The surface this antibody covers belongs to a PRC-barrel domain containing protein from Actinomycetes. Its centre is a run of strand and loop residues, largely hydrophobic, with a tryptophan and a phenylalanine standing out. To one side lie two helical stretches, more polar and carrying several arginines. Every gain, loss or tie described below is a computed estimate, as are the structures; nothing here has been measured.

The target, or the domain of it used here: MGYKERRAEMIATQAAPHLEPGEQVQTGFMTVTGWGIFTVPAETFVVTDRAILIVGRGGAQRLPRDVRFGKPTGIYHRIKLDRTYKVHRQWYQEVIAADEALREMQTHDDPTADEH
The starting antibody, heavy chain then light chain: VH: QVQLQESGPGLVKPSETLSLTCSVSGASILYYQYIWIRQPAGKGLEWIGRFALYSEPTYNPSLRSRVTMSVDTSKNQFSLKLTSVTAADTAVYYCARVRYRPETSKLSYYWGQGTLVTVSS VL: DIQMTQSPATLSASVGDRVSITCRASQSIGSLLAWYQQKPGKAPKLLIYKASTLQSGVPSRFSGSGSGSEFTLTISSLQPDDFAIYYCQQLRSDSSTFGQGTKVEIK

Here is the predicted structure of the unmutated complex.
């Protein structure tokens, strides 16, 4: 099993106990802590149509699904929410996908963007 | 005690694949960074690559097209493959395990003893 | 790729001397630098990380300084046990690099 399959399984496994009925996972990614390139896994972000779930060793936090993570650059991107989280560039596609999904949800919910 | 031991064939023919395994005893291989480094005789240290369980491996750009790292969690082992070897790949190969603990700012770094691999006809 | 250049290549000194080894990075690496000691036939040993933090069990005569692109390892009073090759390593990029090494020879 390659690392992409392992990480997808890990995200799904960590998300499942914390999802509400009908809640849809949009994407997920892992944060790290450490020094330079010597990092360890920290939290798993599970981004849904309703929330940002932050799953860690002490349990899960549920944050509002209303903040953009920002366009990632460099080797590590820093996400500022309740605190600052560090994301390695291997996850940048998932970070970008989260912001794109938020933008799509906001456009759909805009009264001026209504079908009539 | 955490111990790392490199193993594999000491002699590899040119154009073939060098395969090495690092066995970890005394601890699980989860939550650590694993590193391969090599050193040709009388020369400096050369980084090969870094692996962690849930991460894309990263490799030295000069070796990237020929190198693969992998892990077998059931055997507590991680491995290196280097394809299309030449005499320039003759070196002592070291595996290492590293972990940084942010809460104490301590770096844990364990090296294997090294294993010589000779590329020769 | 970040190039690490060490100087001098070889350093001859007497027991008790203060010696310094310089490492220069081709671009800024902040404090993401480590120093290693390697004795013949043995694996490298970490001396210093974060440019200036002494690893546990390393004698206090070793110190590191610098930030950005220029770093120095200093041995305040050279001992016979310090005959070795010393390497710096940058830890900023996903592919780390080592300096070429500095051999310290005791007169």
């Amino acid at each position: 099993m390659g690392y992409k399959e392992r990480r997808a399984e890990m995200i799904a496994t960590q998300a499942a106990p914390h999802l509400e009925p009908g809640e849809q996972v949009q994407t997920g990614f892992m944060t790290v802590t450490g020094w330079g390139i010597f990092t360890v896994p920290a939290e798993t972000f599970v981004v849904t149509d309703r929330a940002i779930l932050i799953v860690g060793r002490g349990g899960a936090q549920r944050l509002p699904r209303d903040v953009r993570f920002g366009k990632p650059t460099g080797i590590y991107h820093r996400i500022k929410l309740d605190r600052t989280y560090k994301v390695h560039r291997q996850w940048y596609q998932e970070v970008i996908a989260a912001d794109e999904a938020l933008r799509e949800m906001q456009t759909h919910d805009d009264p001026t963007a209504d079908e009539h | 005690q955490v111990q790392l031991q490199e193993s594999g064939p000491g002699l590899v023919k040119p154009s073939e694949t060098l395969s090495l395994t690092c066995s970890v005893s005394g601890a699980s291989i989860l939550y650590y960074q694993y590193i391969w480094i090599r050193q040709p005789a009388g020369k400096g240290l050369e980084w090969i690559g870094r692996f962690a369980l849930y991460s894309e491996p990263t490799y030295n750009p000069s070796l990237r097209s020929r190198v693969t790292m992998s892990v077998d969690t059931s055997k507590n082992q991680f491995s290196l493959k280097l394809t299309s070897v030449t005499a320039a790949d003759t070196a002592v190969y070291y595996c290492a395990r590293v972990r940084y603990r942010p809460e104490t700012s301590k770096l844990s770094y364990y090296w294997g003893q090294g294993t010589l691999v000779t590329v020769s006809s | 790729d970040i190039q690490m250049t060490q100087s001098p290549a070889t350093l001859s000194a007497s027991v008790g001397d203060r010696v310094s080894i310089t490492c220069r990075a081709s671009q800024s690496i902040g404090s993401l630098l480590a120093w290693y000691q390697q004795k013949p036939g043995k694996a490298p040993k970490l001396l210093i990380y974060k440019a200036s933090t002494l690893q546990s069990g390393v004698p206090s005569r070793f110190s590191g300084s610098g930030s950005g692109s220029e770093f120095t390892l200093t041995i305040s009073s050279l001992q016979p046990d310090d005959f070795a090759i010393y390497y710096c390593q940058q830890l900023r990029s996903d592919s780390s690099t080592f300096g070429q090494g500095t051999k310290v020879e005791i007169k």

Antibody residues are numbered straight along each chain as shown. At the start, the heavy chain's second loop (CDR-H2) reaches the helices: Leu53 and Tyr54 meet target Arg6, and Glu56 and Pro57 meet target Tyr3. The third heavy loop (CDR-H3) covers target Gly34, Trp35 and Phe38. The light chain adds Leu32, Tyr49, Lys50 and Leu91 around target Trp35, while its Asp94 forms a salt bridge with target Arg89. Which of these side chains could be improved, and which are best left alone? Try to answer each question before reading on.

Evaluate how heavy L30D, in CDR-H1, together with light R92Y, in CDR-L3, affects this binder compared with the starting design. The pair is predicted to outperform it, and becomes the working design. Heavy residue 30 has no steady contact with the target before or after. Light Arg92 only grazes target Ile37 and Ile75, whereas Tyr92 settles against Ile75. An aromatic ring probably suits an isoleucine better than a charged side chain does, but the two substitutions are not tested apart.

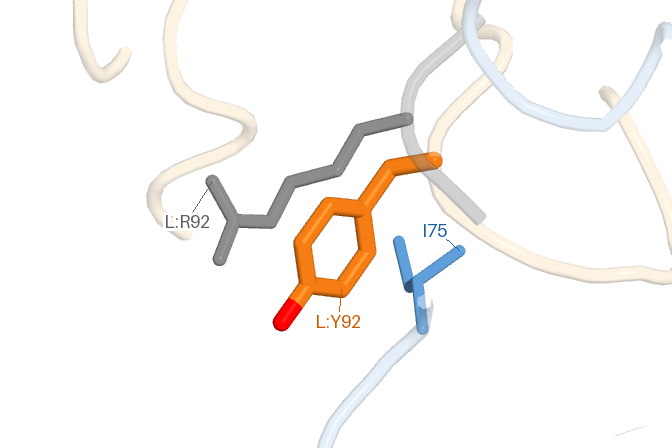
Light R92Y beside target Ile75, with the old side chain in gray, the new one in orange and the target in blue. Throughout, dashed lines are the polar contacts of just the one model drawn; some don't hold up in repeat predictions, and the text doesn't count them.

Is predicted binding impaired by heavy S55E, in CDR-H2? Not at all; it is enhanced, and the substitution is carried forward. Ser55 hydrogen-bonds to target Gln90 and rests against it. Glu55 keeps the packing but not the hydrogen bond, so the contacts alone don't explain the gain. One plausible reason is charge: this side of the target carries Arg6 and Arg7, which should favor a negative neighbor.

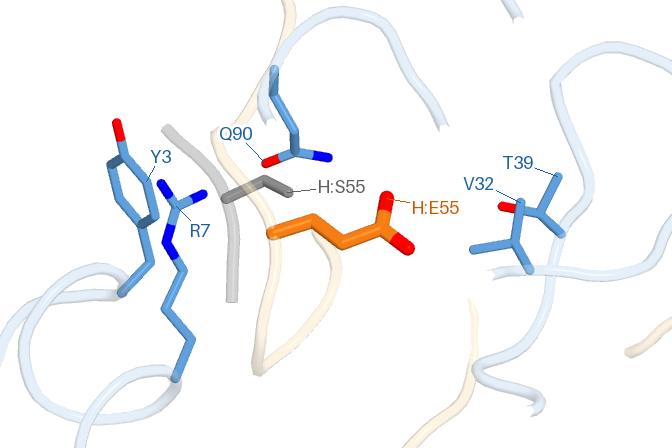
Heavy S55E, shown with target Tyr3, Arg7, Val32, Thr39 and Gln90.

True or false: heavy V98L, in CDR-H3, would cost the binder some of its predicted binding to the target. True, binding is expected to drop, so Val98 stays. Both side chains lie against target Phe38, but with Leu98 in place, heavy Tyr109 loses its own contact with that phenylalanine. The larger leucine may be crowding its neighbor.

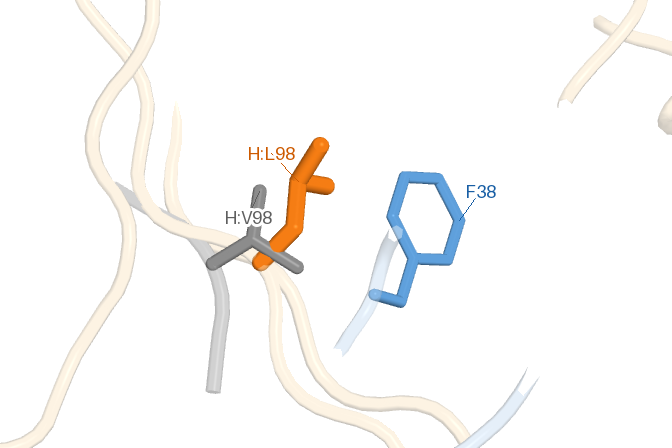
Heavy V98L at target Phe38.

Now take heavy Y54Q, in CDR-H2, along with light L32W, in CDR-L1. Is this double variant going to bind the target worse? Yes, much worse by prediction, and the working design is unchanged. Tyr54 spreads over target Arg6, Arg7, Met10 and Met30, and light Leu32 touches Trp35 and Gly36. For both replacements, the model cannot place the interaction with any confidence. Glutamine lacks the aromatic ring that covers so much of the helix, which may matter, but this round cannot divide the blame.

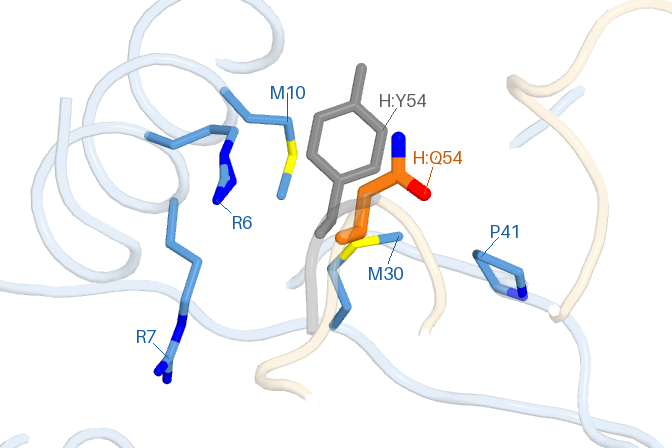
Heavy Y54Q, with target Arg6, Arg7, Met10, Met30 and Pro41.

Do heavy Y100F and heavy S108T, both in CDR-H3, strengthen or weaken the modelled complex with the target? They strengthen it, and both are kept. Phe100 covers the same target residues as Tyr100 did, Gly34 and Trp35. Residue 108 has no steady contact in either form. Phe100 is tyrosine without its hydroxyl, and that less polar ring may sit more comfortably on a hydrophobic surface, though Thr108 could also contribute.

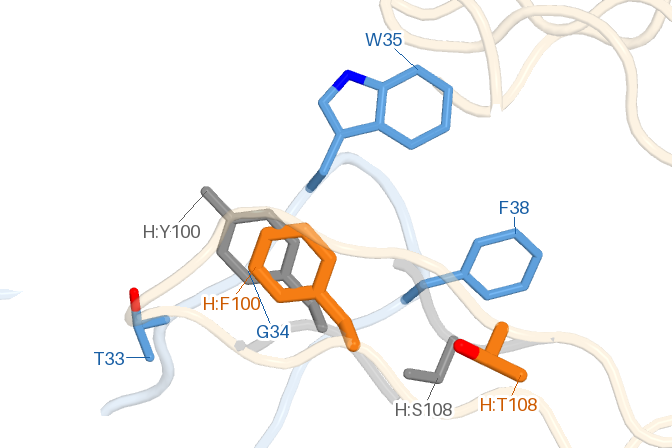
Heavy Y100F and S108T, with target Thr33, Gly34, Trp35 and Phe38.

Evaluate how heavy F100L plus heavy Y109F, again in CDR-H3, compares with the working design. The pair probably underperforms it, so neither is adopted. Leu100 moves off target Trp35 and onto Thr33 and Val40, while keeping Gly34. Phe109 still rests on Phe38. Some hydrogen bonds appear elsewhere, yet heavy Tyr31, Arg50 and Pro102 each lose a packing contact. Losing the aromatic ring at 100 is a reasonable suspect, not an isolated cause.

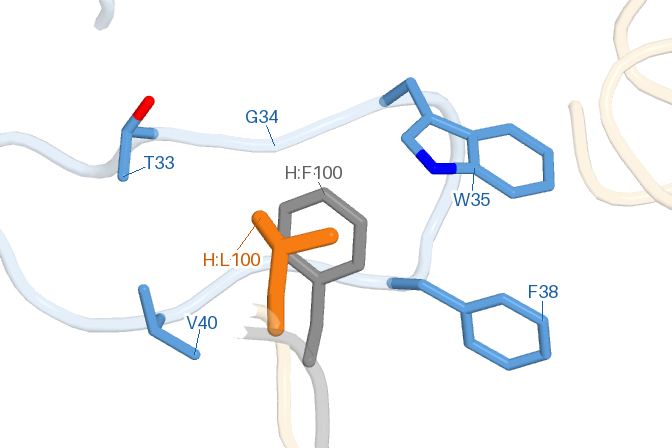
Heavy F100L, with target Thr33, Gly34, Trp35, Phe38 and Val40.

Is predicted binding impaired by heavy L53T, in CDR-H2? Yes, severely, and Leu53 remains. This substitution stands alone, so the loss belongs to it. The backbone at 53 still hydrogen-bonds to target Arg6 in both versions; what disappears is the side chain's packing on that arginine. Threonine is smaller and more polar, and probably covers Arg6 less well. New contacts from heavy Phe51 and Glu56 do not make up for it in the prediction.

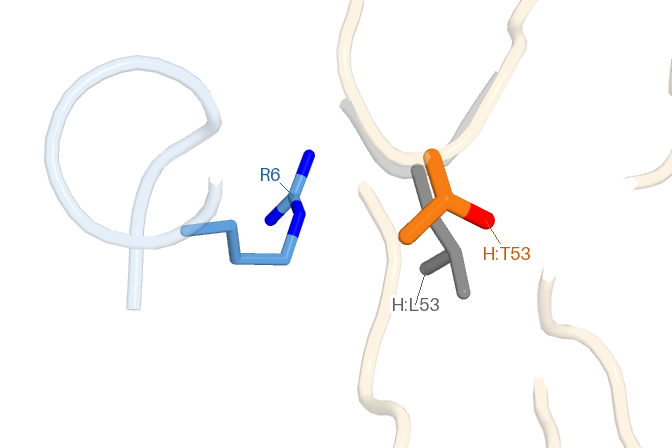
Heavy L53T at target Arg6.

True or false: heavy P102A, in CDR-H3, would cost the binder some of its predicted binding to the target. True, some is lost, and Pro102 is retained. Proline lies against target Thr33 and Val40. Alanine, with less side chain to offer, only brushes Thr33 and misses Val40, which likely accounts for the decline.

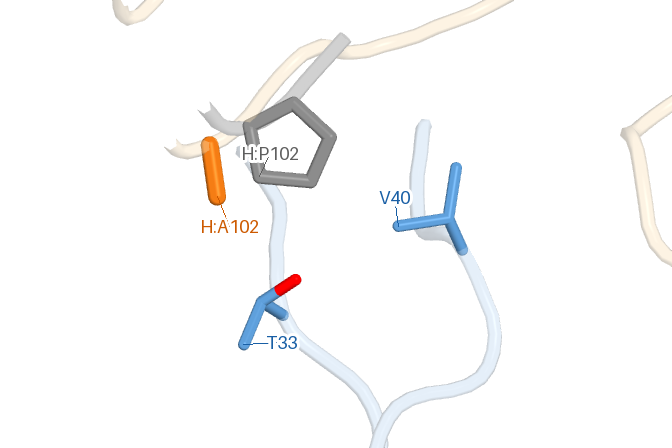
Heavy P102A, with target Thr33 and Val40.

Consider heavy R50Y, in CDR-H2, joined by heavy F100S, in CDR-H3. Is the double variant going to bind the target worse? Yes, far worse according to the model, and the working design stands. Tyr50 still reaches target Ile37, as Arg50 does. Ser100, however, gives up Gly34 and Trp35 for a faint touch on Phe38 and Val40. A small polar side chain is probably a poor substitute for a phenyl ring here, although R50Y may share the fault.

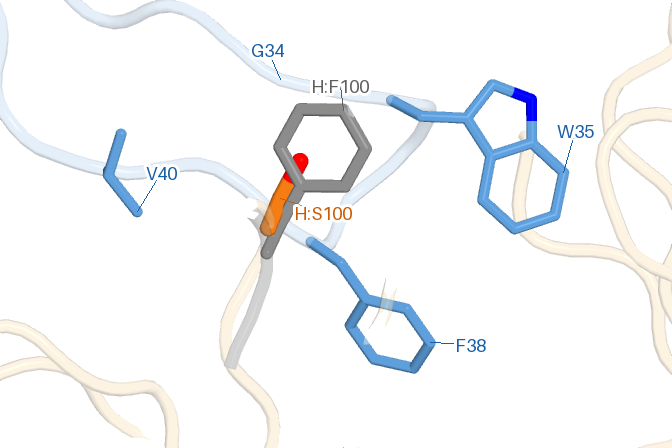
Heavy F100S, with target Gly34, Trp35, Phe38 and Val40.

Does light L91P, in CDR-L3, strengthen or weaken the predicted complex with the target? It does neither, and with no gain to bank, Leu91 stays. Both residues lie against target Trp35, Ile37 and Phe38, and both keep a backbone-to-backbone hydrogen bond with Ile37. Proline, also nonpolar, seems able to do leucine's job at this spot.

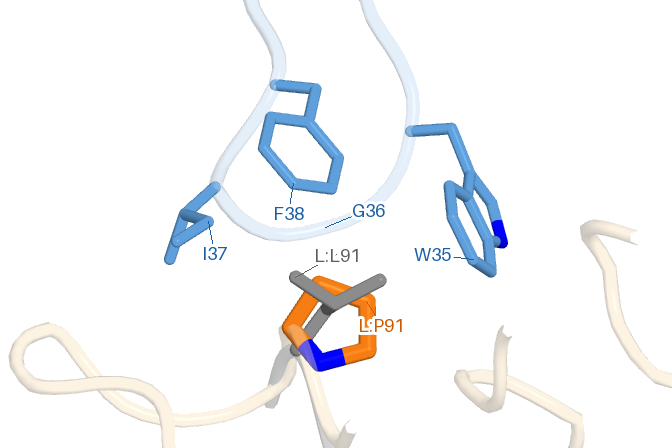
Light L91P, with target Trp35, Gly36, Ile37 and Phe38.

Evaluate how heavy R50W with heavy P57M, both in CDR-H2, affects this binder compared with the working design. The pair is predicted to underperform by a wide margin, and is dropped. Trp50 keeps the contact with target Ile37, but Met57 loses Pro57's hold on Tyr3. Nearby, Leu53 loses both its packing and its backbone hydrogen bond at Arg6. The loop may be disturbed as a whole; which substitution disturbs it is not shown.

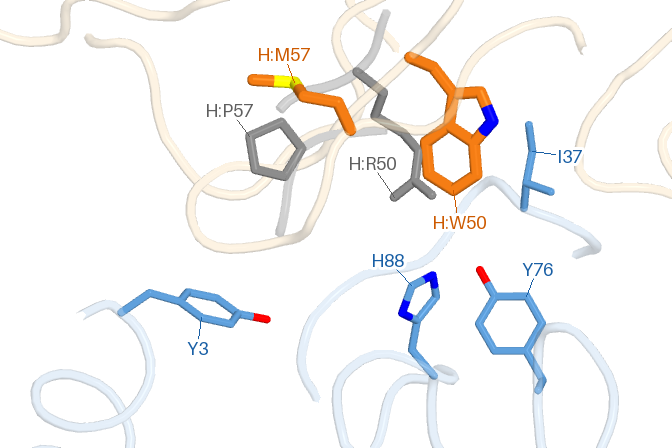
Heavy R50W and P57M, with target Tyr3, Ile37, Tyr76 and His88.

Is predicted binding impaired by light L32S, in CDR-L1, combined with light S96R, in CDR-L3? Yes, heavily, and the working design does not change. Leu32 rests on target Trp35; Ser32 has no steady contact at all. Residue 96 merely skims Ile37 in both forms. Across the interface, heavy Gln33 loses its hold on Phe38 and Thr39, and heavy Trp47 comes away from Ile37. A small polar serine is probably a poor cover for a tryptophan, but S96R may contribute too.

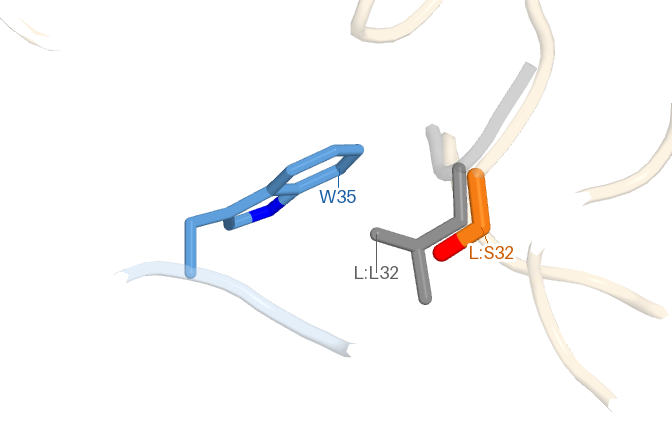
Light L32S at target Trp35, with the old binder laid onto the new pose.

True or false: heavy E55L, in CDR-H2, would cost the binder some of its predicted binding to the target. True, it weakens, so Glu55 holds its place. Leu55 actually touches more, meeting target His88 as well as Gln90. But the negative charge is gone, which fits the earlier guess about the nearby arginines. Heavy Arg50 and Pro57 also lose their contacts with Ile37 and Tyr3.

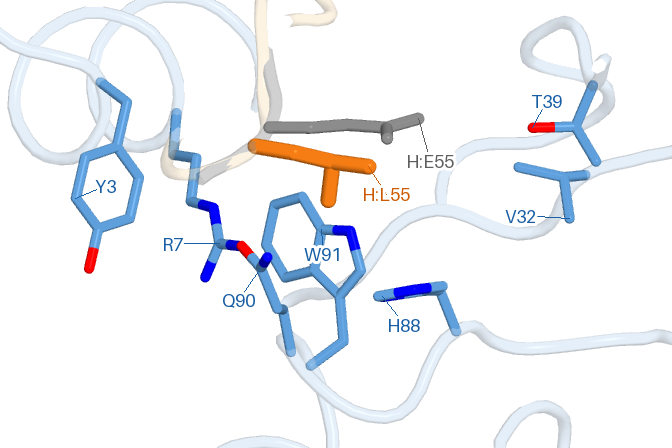
Heavy E55L, with target Tyr3, Arg7, Val32, Thr39, His88, Gln90 and Trp91.

Is the heavy Y32Q variant, changed in CDR-H1, going to bind the target worse? No, better, by prediction, and Gln32 joins the working design. That may surprise, since Tyr32 lies against target Val40 and Gln32 hardly reaches it. Meanwhile heavy Phe100 shifts, leaving Trp35 and picking up Thr33 and Val40. Perhaps the less bulky glutamine makes room for Phe100 to take over at Val40.

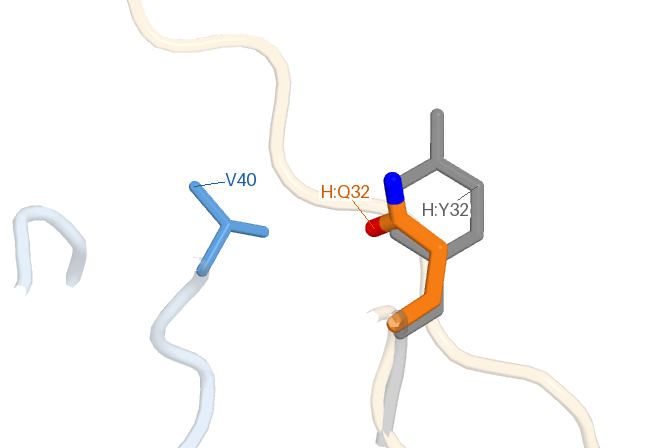
Heavy Y32Q at target Val40.

Do heavy F100I, in CDR-H3, and light L32V, in CDR-L1, strengthen or weaken the modelled complex with the target? They weaken it, and both are set aside. Ile100 keeps target Val40 and gains Phe38, but gives up Thr33 and Gly34. Light Val32 still rests on Trp35. Heavy Pro102 also loses its packing on Thr33 and Val40, despite a new backbone hydrogen bond to Thr33. Ile100 is hydrophobic but not aromatic, which may be the shortcoming, with L32V a possible partner in it.

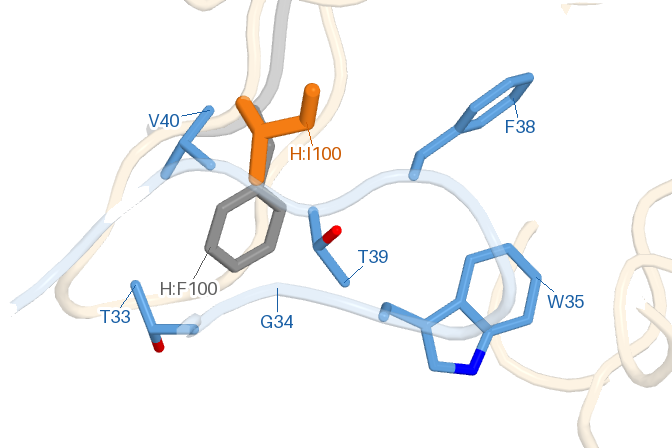
Heavy F100I, with target Thr33, Gly34, Trp35, Phe38, Thr39 and Val40.

Evaluate how light K50R, in CDR-L2, and light Y92I, in CDR-L3, perform against the working design. Together they probably underperform it, so Lys50 and Tyr92 remain. Arg50 holds the same place against target Trp35 and carries the same charge as lysine. Ile92 only skims Ile37 and Ile75, where Tyr92 rests firmly on Ile75. The weaker contact at 92 is the likelier cause, but the round does not separate the two.

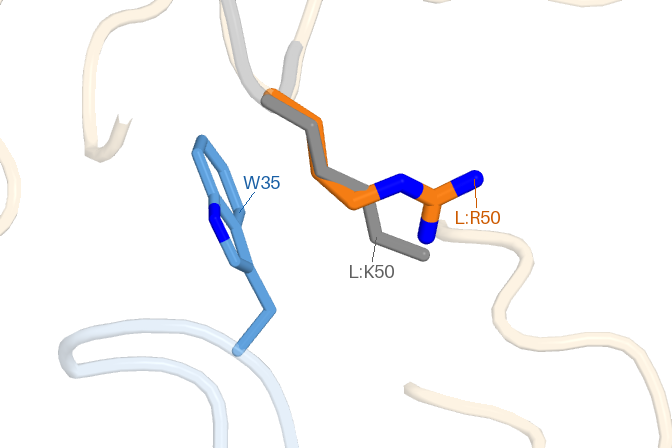
Light K50R at target Trp35.

Is predicted binding impaired by heavy E55I, in CDR-H2? Yes, impaired, and Glu55 stays once more. Ile55 keeps target Gln90 but loses Met30. New hydrogen bonds appear around it, from heavy Arg50, Tyr54 and Glu56, yet the prediction still falls. Losing the negative charge again offers a reason that the contacts alone do not.

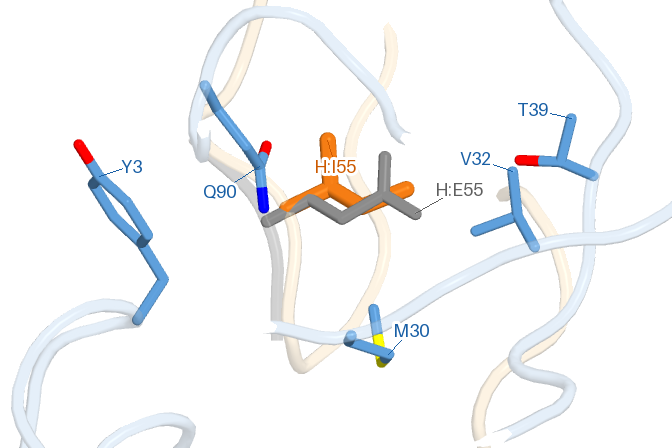
Heavy E55I, with target Tyr3, Met30, Val32, Thr39 and Gln90.

The best design overall is therefore the one carrying heavy L30D, Y32Q, S55E, Y100F and S108T, plus light R92Y. It is predicted to bind far better than the starting antibody.

The final antibody, heavy chain then light chain: VH: QVQLQESGPGLVKPSETLSLTCSVSGASIDYQQYIWIRQPAGKGLEWIGRFALYEEPTYNPSLRSRVTMSVDTSKNQFSLKLTSVTAADTAVYYCARVRFRPETSKLTYYWGQGTLVTVSS VL: DIQMTQSPATLSASVGDRVSITCRASQSIGSLLAWYQQKPGKAPKLLIYKASTLQSGVPSRFSGSGSGSEFTLTISSLQPDDFAIYYCQQLYSDSSTFGQGTKVEIK

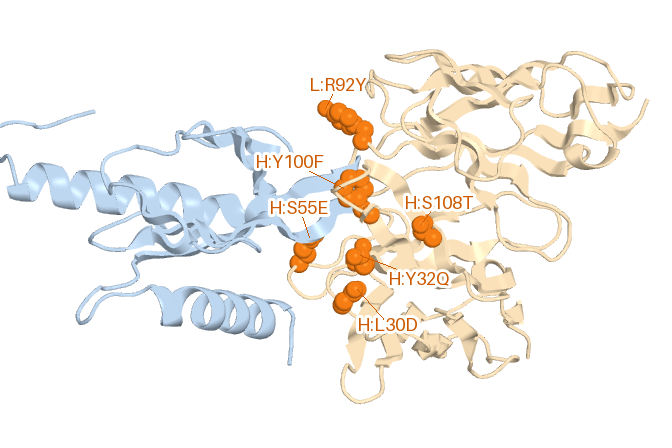
The whole final complex, target in pale blue and binder in pale orange, with the side chains that differ from the start as orange spheres.

What does this target want from a binder? On the helical side, the predictions favor a leucine at heavy 53 to cover Arg6, and a glutamate at heavy 55, where serine, leucine and isoleucine all fare worse. Tyrosine at heavy 54 looks valuable, though its only replacement is tested alongside another change.

Over the central strands, they favor phenylalanine at heavy 100. Tyrosine, leucine, serine and isoleucine all appear in weaker designs, but always with a second difference, so that preference is strong in pattern rather than proven. Proline at heavy 102 and valine at heavy 98 are better kept, and glutamine at heavy 32 is preferred to tyrosine.

From the light chain, Trp35 seems to want a leucine at 32, and Ile75 a tyrosine at 92, both again judged from paired changes. Position 91 accepts leucine or proline equally.

What should be avoided? Chiefly, trimming or adding polarity to side chains that cover hydrophobic ground, trading away the negative charge at heavy 55, and counting contacts as if more always meant better. Changes at heavy 50 also deserve caution, since both appear in much weaker designs, though never alone.